# Designing a minibinder against RsfS

The target is ribosomal silencing factor RsfS, a bacterial protein that keeps the two ribosomal subunits from joining.

Target sequence: MQNEELVQLAVAALEDMKAKDITVIDVRGKTSVTDFMVIASGTSSRHVKSLADNVLEKVKEQGVRPIGSEGLDSGEWALLDLGDVVVHAMQVATRQFYDLERLWQGAEQSRAQHGGTQGYEPPDFDKE

The site spans a sheet surface bearing M37, E70, W77 and L79, a helical stretch bearing Y98, R102, L103 and W104, and the loops around V33 and E76. The 87-residue binder meets it mainly through its first helix, with support from its second.

Starting binder: DELAEELREVKRDLSALRSMARHLEFAGEYAYNAIEKVLESEEPSEEEIEEIEEIMEILIEIAEKFIERMYSLYQRMEEVVERMKSQ

Co-folded model of the target and the binder:
Amino acid sequence: MQNEELVQLAVAALEDMKAKDITVIDVRGKTSVTDFMVIASGTSSRHVKSLADNVLEKVKEQGVRPIGSEGLDSGEWALLDLGDVVVHAMQVATRQFYDLERLWQGAEQSRAQHGGTQGYEPPDFDKE
Amino acid sequence: DELAEELREVKRDLSALRSMARHLEFAGEYAYNAIEKVLESEEPSEEEIEEIEEIMEILIEIAEKFIERMYSLYQRMEEVVERMKSQ
């Protein structure tokens, strides 16, 4: 499967489960470990788990074998290594705290957007 | 009952830490590859050298956050172990 097709498949799987703020980052110019990072937010522990599970299900249906996965049972940050694409499904607060986009998009954008300190906030466990 | 709930919280933190550890691995490989590129070059560009500096700064920030989370987890595990010993 072409890496662009894999990105589209992962994004569609995230959209199916109503992921928030899906961001695709081309990291080919920054690293050789993957081509794209797809970052999406979930609103609860259960939501994050369902996002990750659906991505895994949809890629396997298309014959893609994940290289690995981490954090599936955390409900805070699931990391899915699909080879050419790495998917991060994270709770909103966790995503803001670790600021993955600053890492892969550059510190200049992160500094311009927010110059203050960020505190750690516990994950949201299935609030109504 | 109470002890089991605390162990489940530690387990969830460890699971999230594994995602962070994998992220740190990706950043480390980025740094390693960038340095190899410069070492193989006869005349490395200023941009290639600046890239290494940027990657190292980011790598340090990731490691700091990882260590902070690990230390917090260590303190929680220490409390859990103390309760297990007193039972």

All structures and binding effects here are computed, and none has been tested by experiment. Each trial makes substitutions in the binder and is compared with the template, the best design up to that point.

## Trial 1

What's the binding verdict on A16S/M20K/Y30E?

Prediction: Unfavorable, with weaker binding. In the template's first helix, A16 lies against target E76, M20 against W77 and Y98, and Y30 against K30 and W104. The variant cannot be placed reliably, so its contacts are unknown. Bringing charges to two positions that face aromatic rings may be costly, but the three effects cannot be separated here. The starting design remains the template.

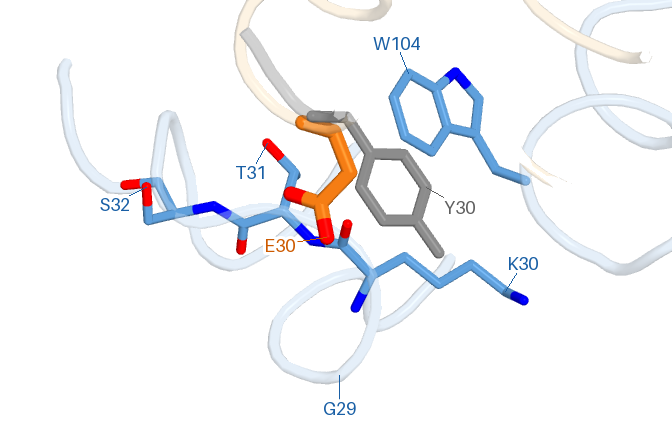
Y30E near target K30 and W104, with the variant overlaid on the earlier design's pose; close-ups show old side chains in gray, new ones in orange and target residues in blue. Throughout, dashed lines are the polar contacts of just the one model drawn; the text follows the consensus of the predictions, so the two can differ.

## Trial 2

What's the likely effect of E29I?

Prediction: Likely no real change in binding. Glutamate and isoleucine both rest against target V33 from the first helix, and binder H23 picks up a hydrogen bond to target W104. A more hydrophobic partner for V33 seems to offer no net advantage, and the substitution is not kept.

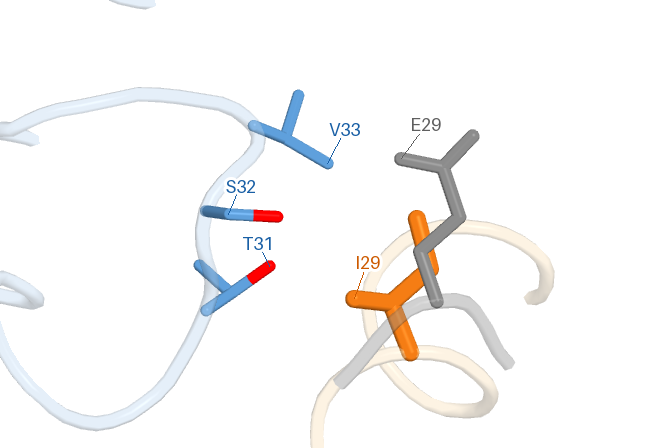
E29I beside target T31, S32 and V33.

## Trial 3

True or false: with S19Y/M20S/H23V, the binder no longer binds as well as the template.

Prediction: True, it binds less well. All three original residues touch target W77. Binder S19 also hydrogen-bonds to the backbone of E70 and W77, while H23 reaches L100 and W104. No dependable pose emerges for the variant. Tyrosine may crowd position 19 while the smaller residues at 20 and 23 leave aromatic surface uncovered. The template stands.

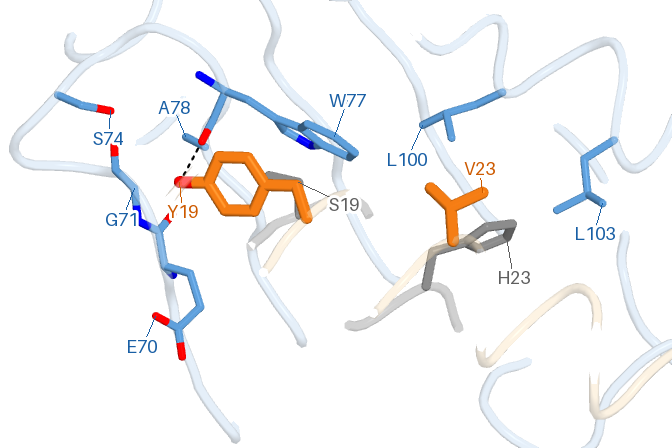
S19Y and H23V among target E70, W77, L100 and L103.

## Trial 4

Should Y30E on its own be avoided?

Prediction: Yes, binding drops. The tyrosine lies against target K30 and W104, and with glutamate there the binder's placement becomes uncertain. A possible attraction to the lysine apparently cannot replace the ring's broad contact, so Y30 stays. This substitution could account for the loss in trial 1, which leaves A16S and M20K unresolved.

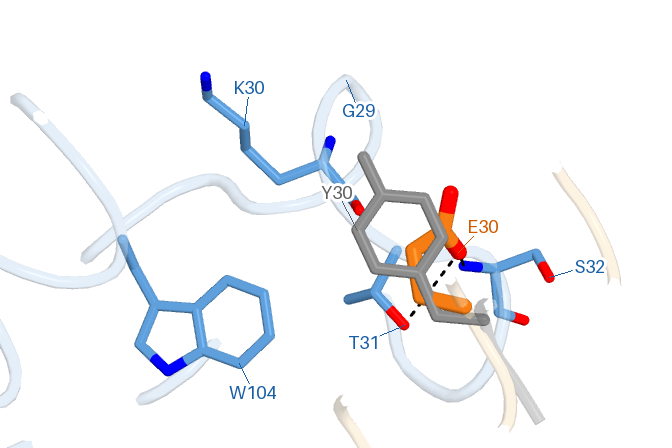
Y30E next to target K30, T31 and W104.

## Trial 5

Gain, loss or no change from I62L?

Prediction: A gain in binding. In the second helix, I62 has no consistent contact with the target, and leucine only grazes Y98. Elsewhere, binder E29 gains a hydrogen bond to the backbone of target S32. A subtle shift in how the helices sit is possible, but these small differences do not clearly explain the result. I62L enters the template.

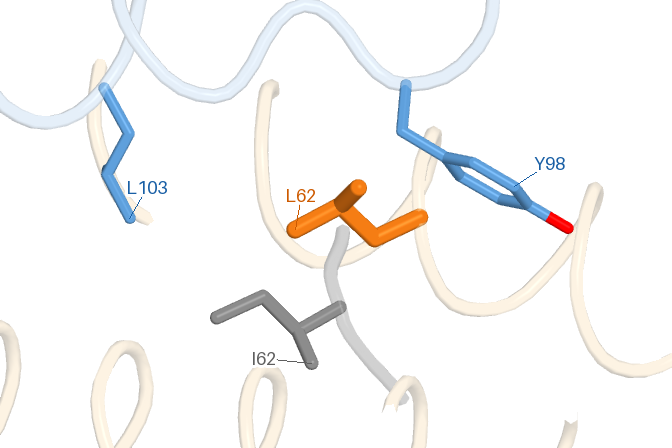
I62L near target Y98 and L103.

## Trial 6

What's the binding verdict on S15H/S19V/M20Y?

Prediction: Strongly unfavorable, with much weaker binding. Binder S15 skims target residues G71 to S74, S19 hydrogen-bonds to the backbone of E70, G71 and W77, and M20 rests on W77 and Y98. The variant has no trustworthy pose. All three replacements add bulk, and valine also removes the hydroxyl at 19, so crowding or lost hydrogen bonds could be responsible. None is retained.

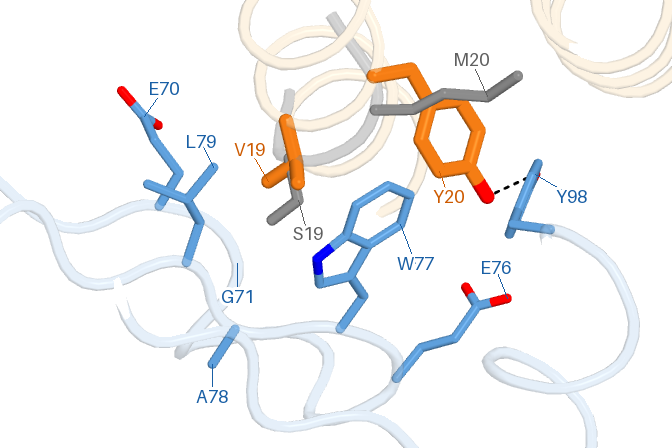
S19V and M20Y facing target E70, G71, W77 and Y98.

## Trial 7

What's the likely effect of A16F/S19A/S72L?

Prediction: Likely a gain in binding. Where alanine at 16 touches only target E76, phenylalanine also reaches W77 and Y98. A19 gives up the serine's hydrogen bonds but fits against E70 and W77. Binder position 72, in the second helix, makes no lasting target contact in either form.

Elsewhere, binder K11 gains a salt bridge to target D73 and binder S15 gains hydrogen bonds to G71, while binder F26 loses touch with target L79. The added aromatic contact at 16 is an appealing explanation, although it is not tested alone. All three substitutions are carried forward.

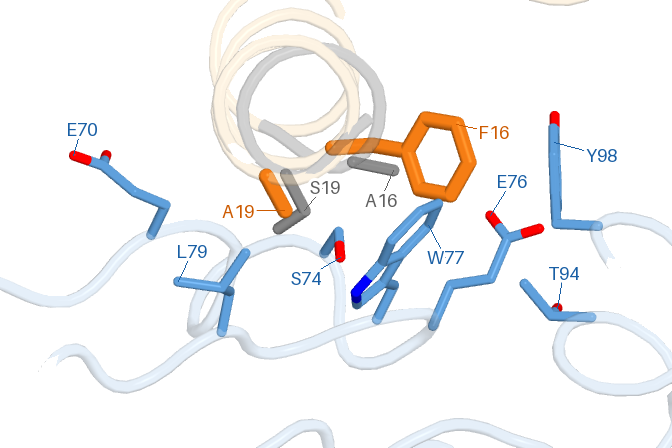
A16F and S19A against target E70, E76, W77 and Y98.

## Trial 8

True or false: with F16Y/F26V/E29L, the binder no longer binds as well as the template.

Prediction: True, it binds far less well. In the template, F16 sits among target E76, W77 and Y98, F26 covers V33, M37, V86 and W104, and E29 hydrogen-bonds to T31 and S32. The variant's position is too uncertain to read contacts from. Valine would fill less of the hydrophobic patch, leucine cannot make side-chain hydrogen bonds, and the new hydroxyl at 16 may lack a partner. Any of these could contribute, and the set is discarded.

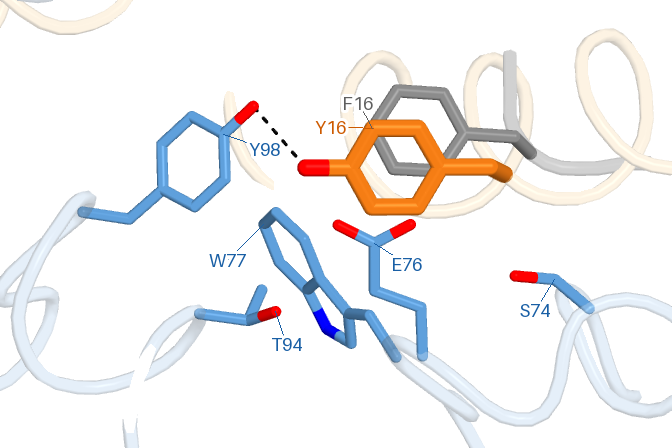
F16Y beside target E76, W77, T94 and Y98.

## Trial 9

Should L62V be avoided?

Prediction: Not necessarily; it's neutral for binding. Valine loses the leucine's faint touch on target Y98 and makes no regular contact of its own. That touch therefore seems an unlikely reason for the predicted gain in trial 5. The template keeps L62.

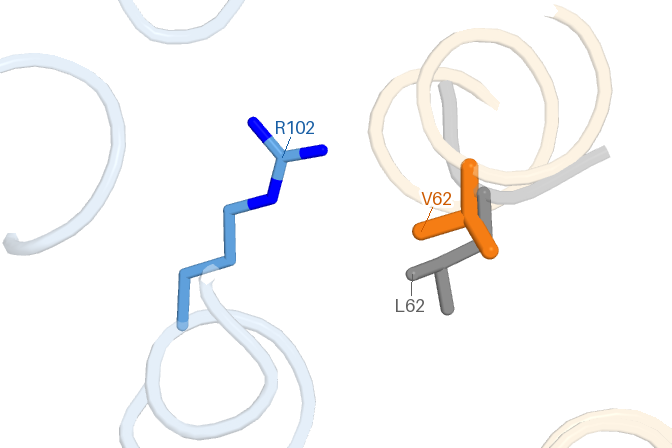
L62V near target R102, with the old binder overlaid on the new pose.

## Trial 10

Gain, loss or no change from A19V/E29Q/I55H?

Prediction: A large loss of binding. Binder A19 fits against target E70 and W77, E29 hydrogen-bonds to T31 and S32, and I55 in the second helix just brushes L103. The variant yields no reliable arrangement. Valine at 19 also features in trial 6, hinting that a branched side chain fits poorly there, but neither trial isolates it. The template is unchanged.

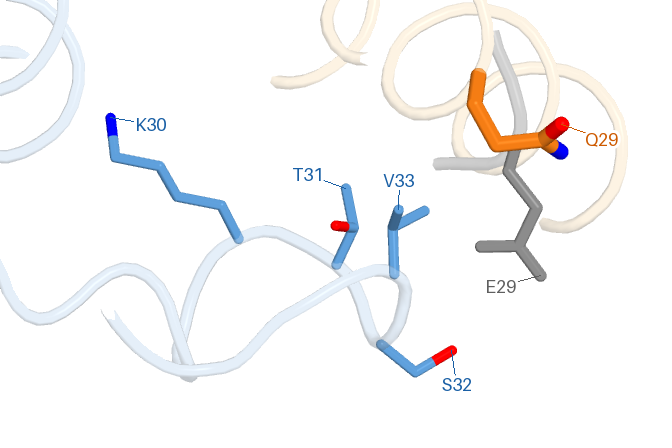
E29Q along the target loop from K30 to V33.

## Trial 11

What's the binding verdict on F26S/E29Q/E61I?

Prediction: Unfavorable, with weaker binding. Serine at 26 keeps contact with target W104 but loses V33, M37 and V86. Glutamine at 29 still touches T31, without the glutamate's hydrogen bonds to T31 and S32. In the second helix, isoleucine at 61 trades a salt bridge with target R102 for a glancing contact. Each position gives something up, so the cost may be shared, and none of the substitutions is adopted.

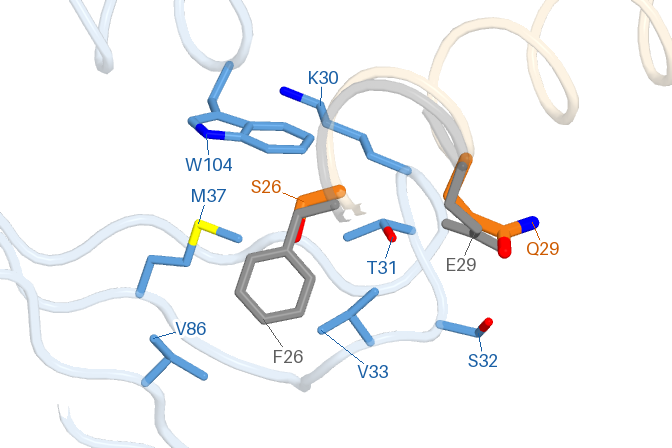
F26S and E29Q near target T31, S32, V33, M37, V86 and W104.

## Trial 12

What's the likely effect of A19F/M20D/E50S?

Prediction: Likely a large loss in binding. Binder A19 and M20 both lie against target W77, while E50 in the second helix has no persistent target contact. The variant cannot be positioned with confidence. Phenylalanine may be too big for the space by E70 and W77, and aspartate would be costly to strip of water against W77 and Y98. Both are plausible causes, and the template is retained.

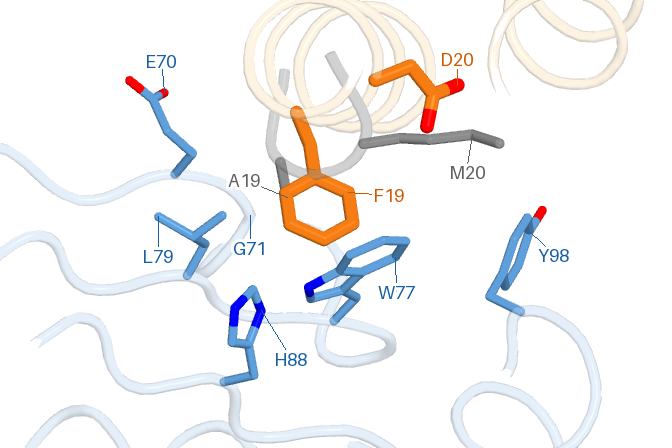
A19F and M20D by target E70, W77, L79 and Y98, with the variant overlaid on the earlier design's pose.

## Trial 13

True or false: with M20F, the binder no longer binds as well as the template.

Prediction: False; it binds better now. Phenylalanine meets the same target residues as methionine, W77 and Y98, and binder F26 regains contact with target L79. A rigid, nonpolar ring probably complements these aromatics better than a flexible chain does. The similar M20Y belongs to the predicted loss in trial 6, but it adds a hydroxyl and comes with two other substitutions. M20F joins the template.

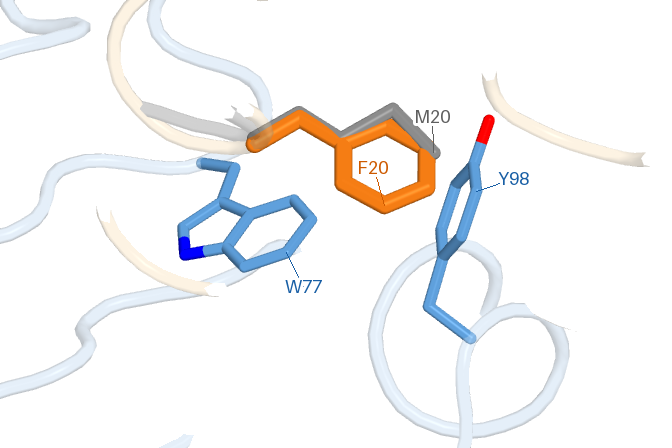
M20F against target W77 and Y98.

## Trial 14

Should E46K be avoided?

Prediction: Not necessarily; binding is about the same. Neither residue at this second-helix position makes sustained contact with the target, which probably explains why reversing the charge matters so little. E46 stays.

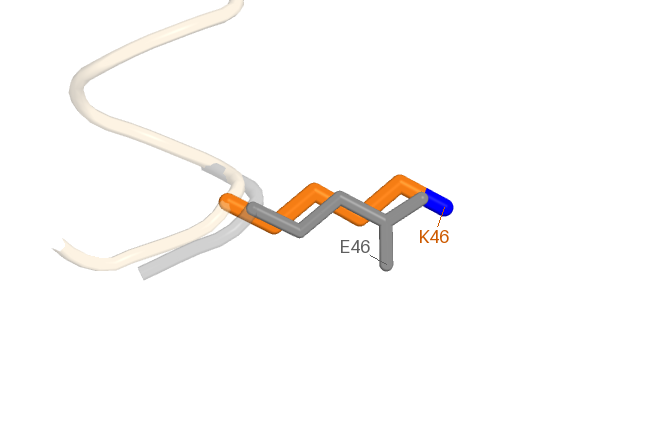
E46K, with no target residue close enough to be drawn.

## Trial 15

Gain, loss or no change from S15L?

Prediction: A loss of binding. Binder S15 hydrogen-bonds to the backbone of target G71, D73 and S74. Leucine touches D73 and S74 but makes none of those bonds. Binder F16 gains contact with target T94, while binder E29 loses hydrogen bonds to T31 and the S32 backbone. A small polar residue appears to suit this exposed backbone better than a bulky hydrophobic one, and S15 is kept.

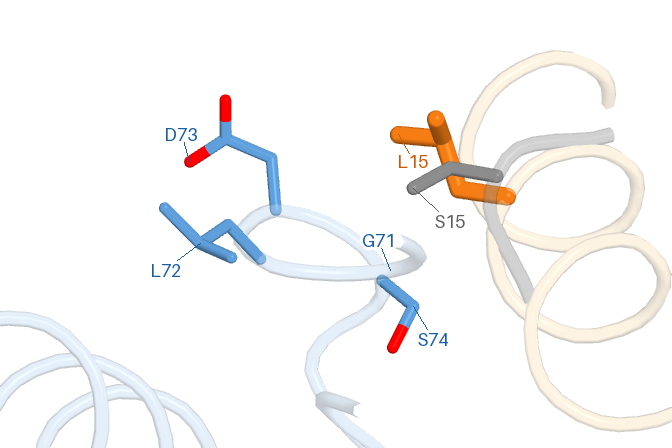
S15L beside target G71, L72, D73 and S74.

## Trial 16

What's the binding verdict on E54K/I58M/R69Q?

Prediction: Unfavorable, with weaker binding. All three lie in the second helix. Position 54 shifts from brushing target G106 and A107 to brushing S110, and methionine at 58 keeps the isoleucine's contacts with R102 and L103. Glutamine at 69 loses the salt bridge to target E76 and only skims Y98. The missing charge pair is the most visible suspect, though it is not isolated. The template stays as it is.

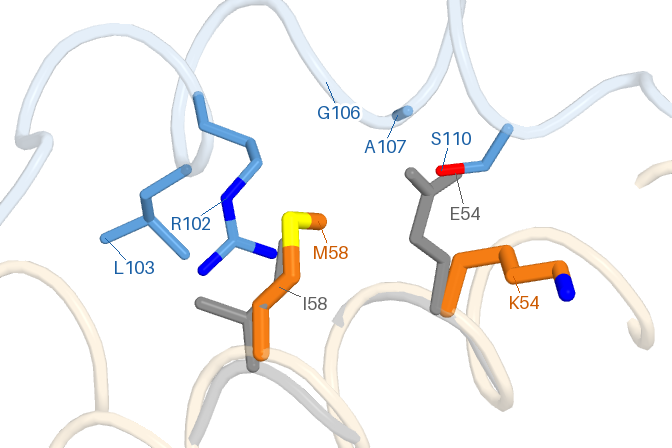
E54K and I58M near target R102, L103, A107 and S110, with the old binder overlaid on the new pose.

## Trial 17

What's the likely effect of F26Y/A27G/E29D?

Prediction: Likely a gain in binding. Tyrosine at 26 still covers target V33, M37, V86 and W104, though no longer L79. Glycine at 27, like alanine, only grazes L103 and W104. The shorter aspartate at 29 keeps hydrogen bonds to T31 and S32, and rests against V33 instead of bonding to its backbone.

Elsewhere, binder R22 forms a salt bridge with target E70 and binder F16 reaches target T94. Binder S15 settles against target S74 but loses its bonds to the D73 and S74 backbone. The helix may be seated slightly better, but the contacts single out no one substitution. All three are kept.

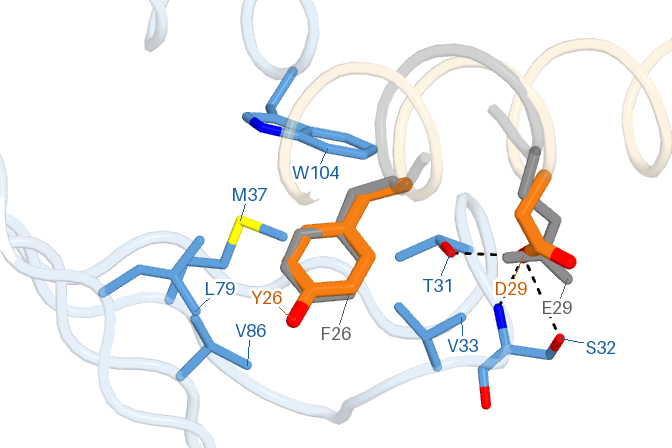
F26Y and E29D against target T31, S32, V33, M37, V86 and W104.

## The best design

The best design is the one from trial 17, carrying A16F/S19A/M20F/F26Y/A27G/E29D/I62L/S72L. It is predicted to bind far better than the starting binder, and its interface is modeled with confidence.

Final binder: DELAEELREVKRDLSFLRAFARHLEYGGDYAYNAIEKVLESEEPSEEEIEEIEEIMEILIELAEKFIERMYLLYQRMEEVVERMKSQ

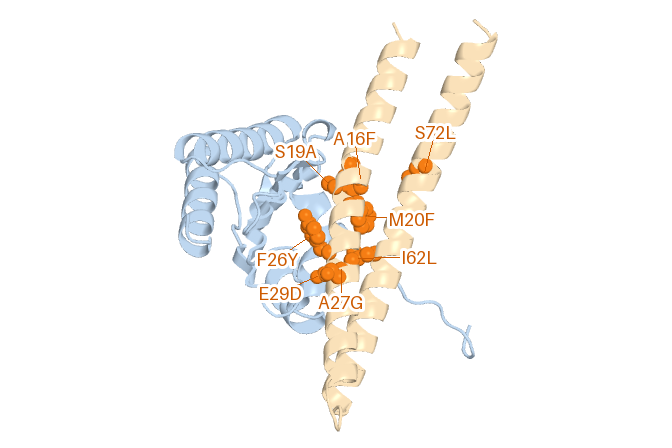
The whole final complex, with the target in pale blue, the binder in pale orange and side chains that differ from the start as orange spheres.

## What RsfS wants from a binder

The predictions favor a first helix that covers the target's aromatic and hydrophobic surface with rings. Binder F16 and F20 meet target W77 and Y98, H23 spans W77, L100 and W104, Y26 covers V33, M37, V86 and W104, and Y30 lies against K30, L103 and W104. Single substitutions support F20 over methionine and Y30 over glutamate; the case for the others rests on contacts and combined changes.

Between the rings, the models prefer small residues: serine at 15, and alanine or serine at 19. Around them, the favored design matches the target's polar groups. Binder D29 hydrogen-bonds to target T31 and S32, R18 and R22 pair with E70, E61 with R102, and R69 with E76. In the second helix, binder I58 and L59 add hydrophobic contact with target L103, and K65 bonds to the F97 backbone. Leucine is favored over isoleucine at 62, with valine comparable to leucine, for reasons that remain unclear.

The predictions argue directly against leucine at 15 and glutamate at 30. More tentatively, since these changes come only in combinations, they discourage branched or bulky residues at 19, charged or small polar residues at 20, shrinking 23 or 26, and removing the charges at 61 and 69.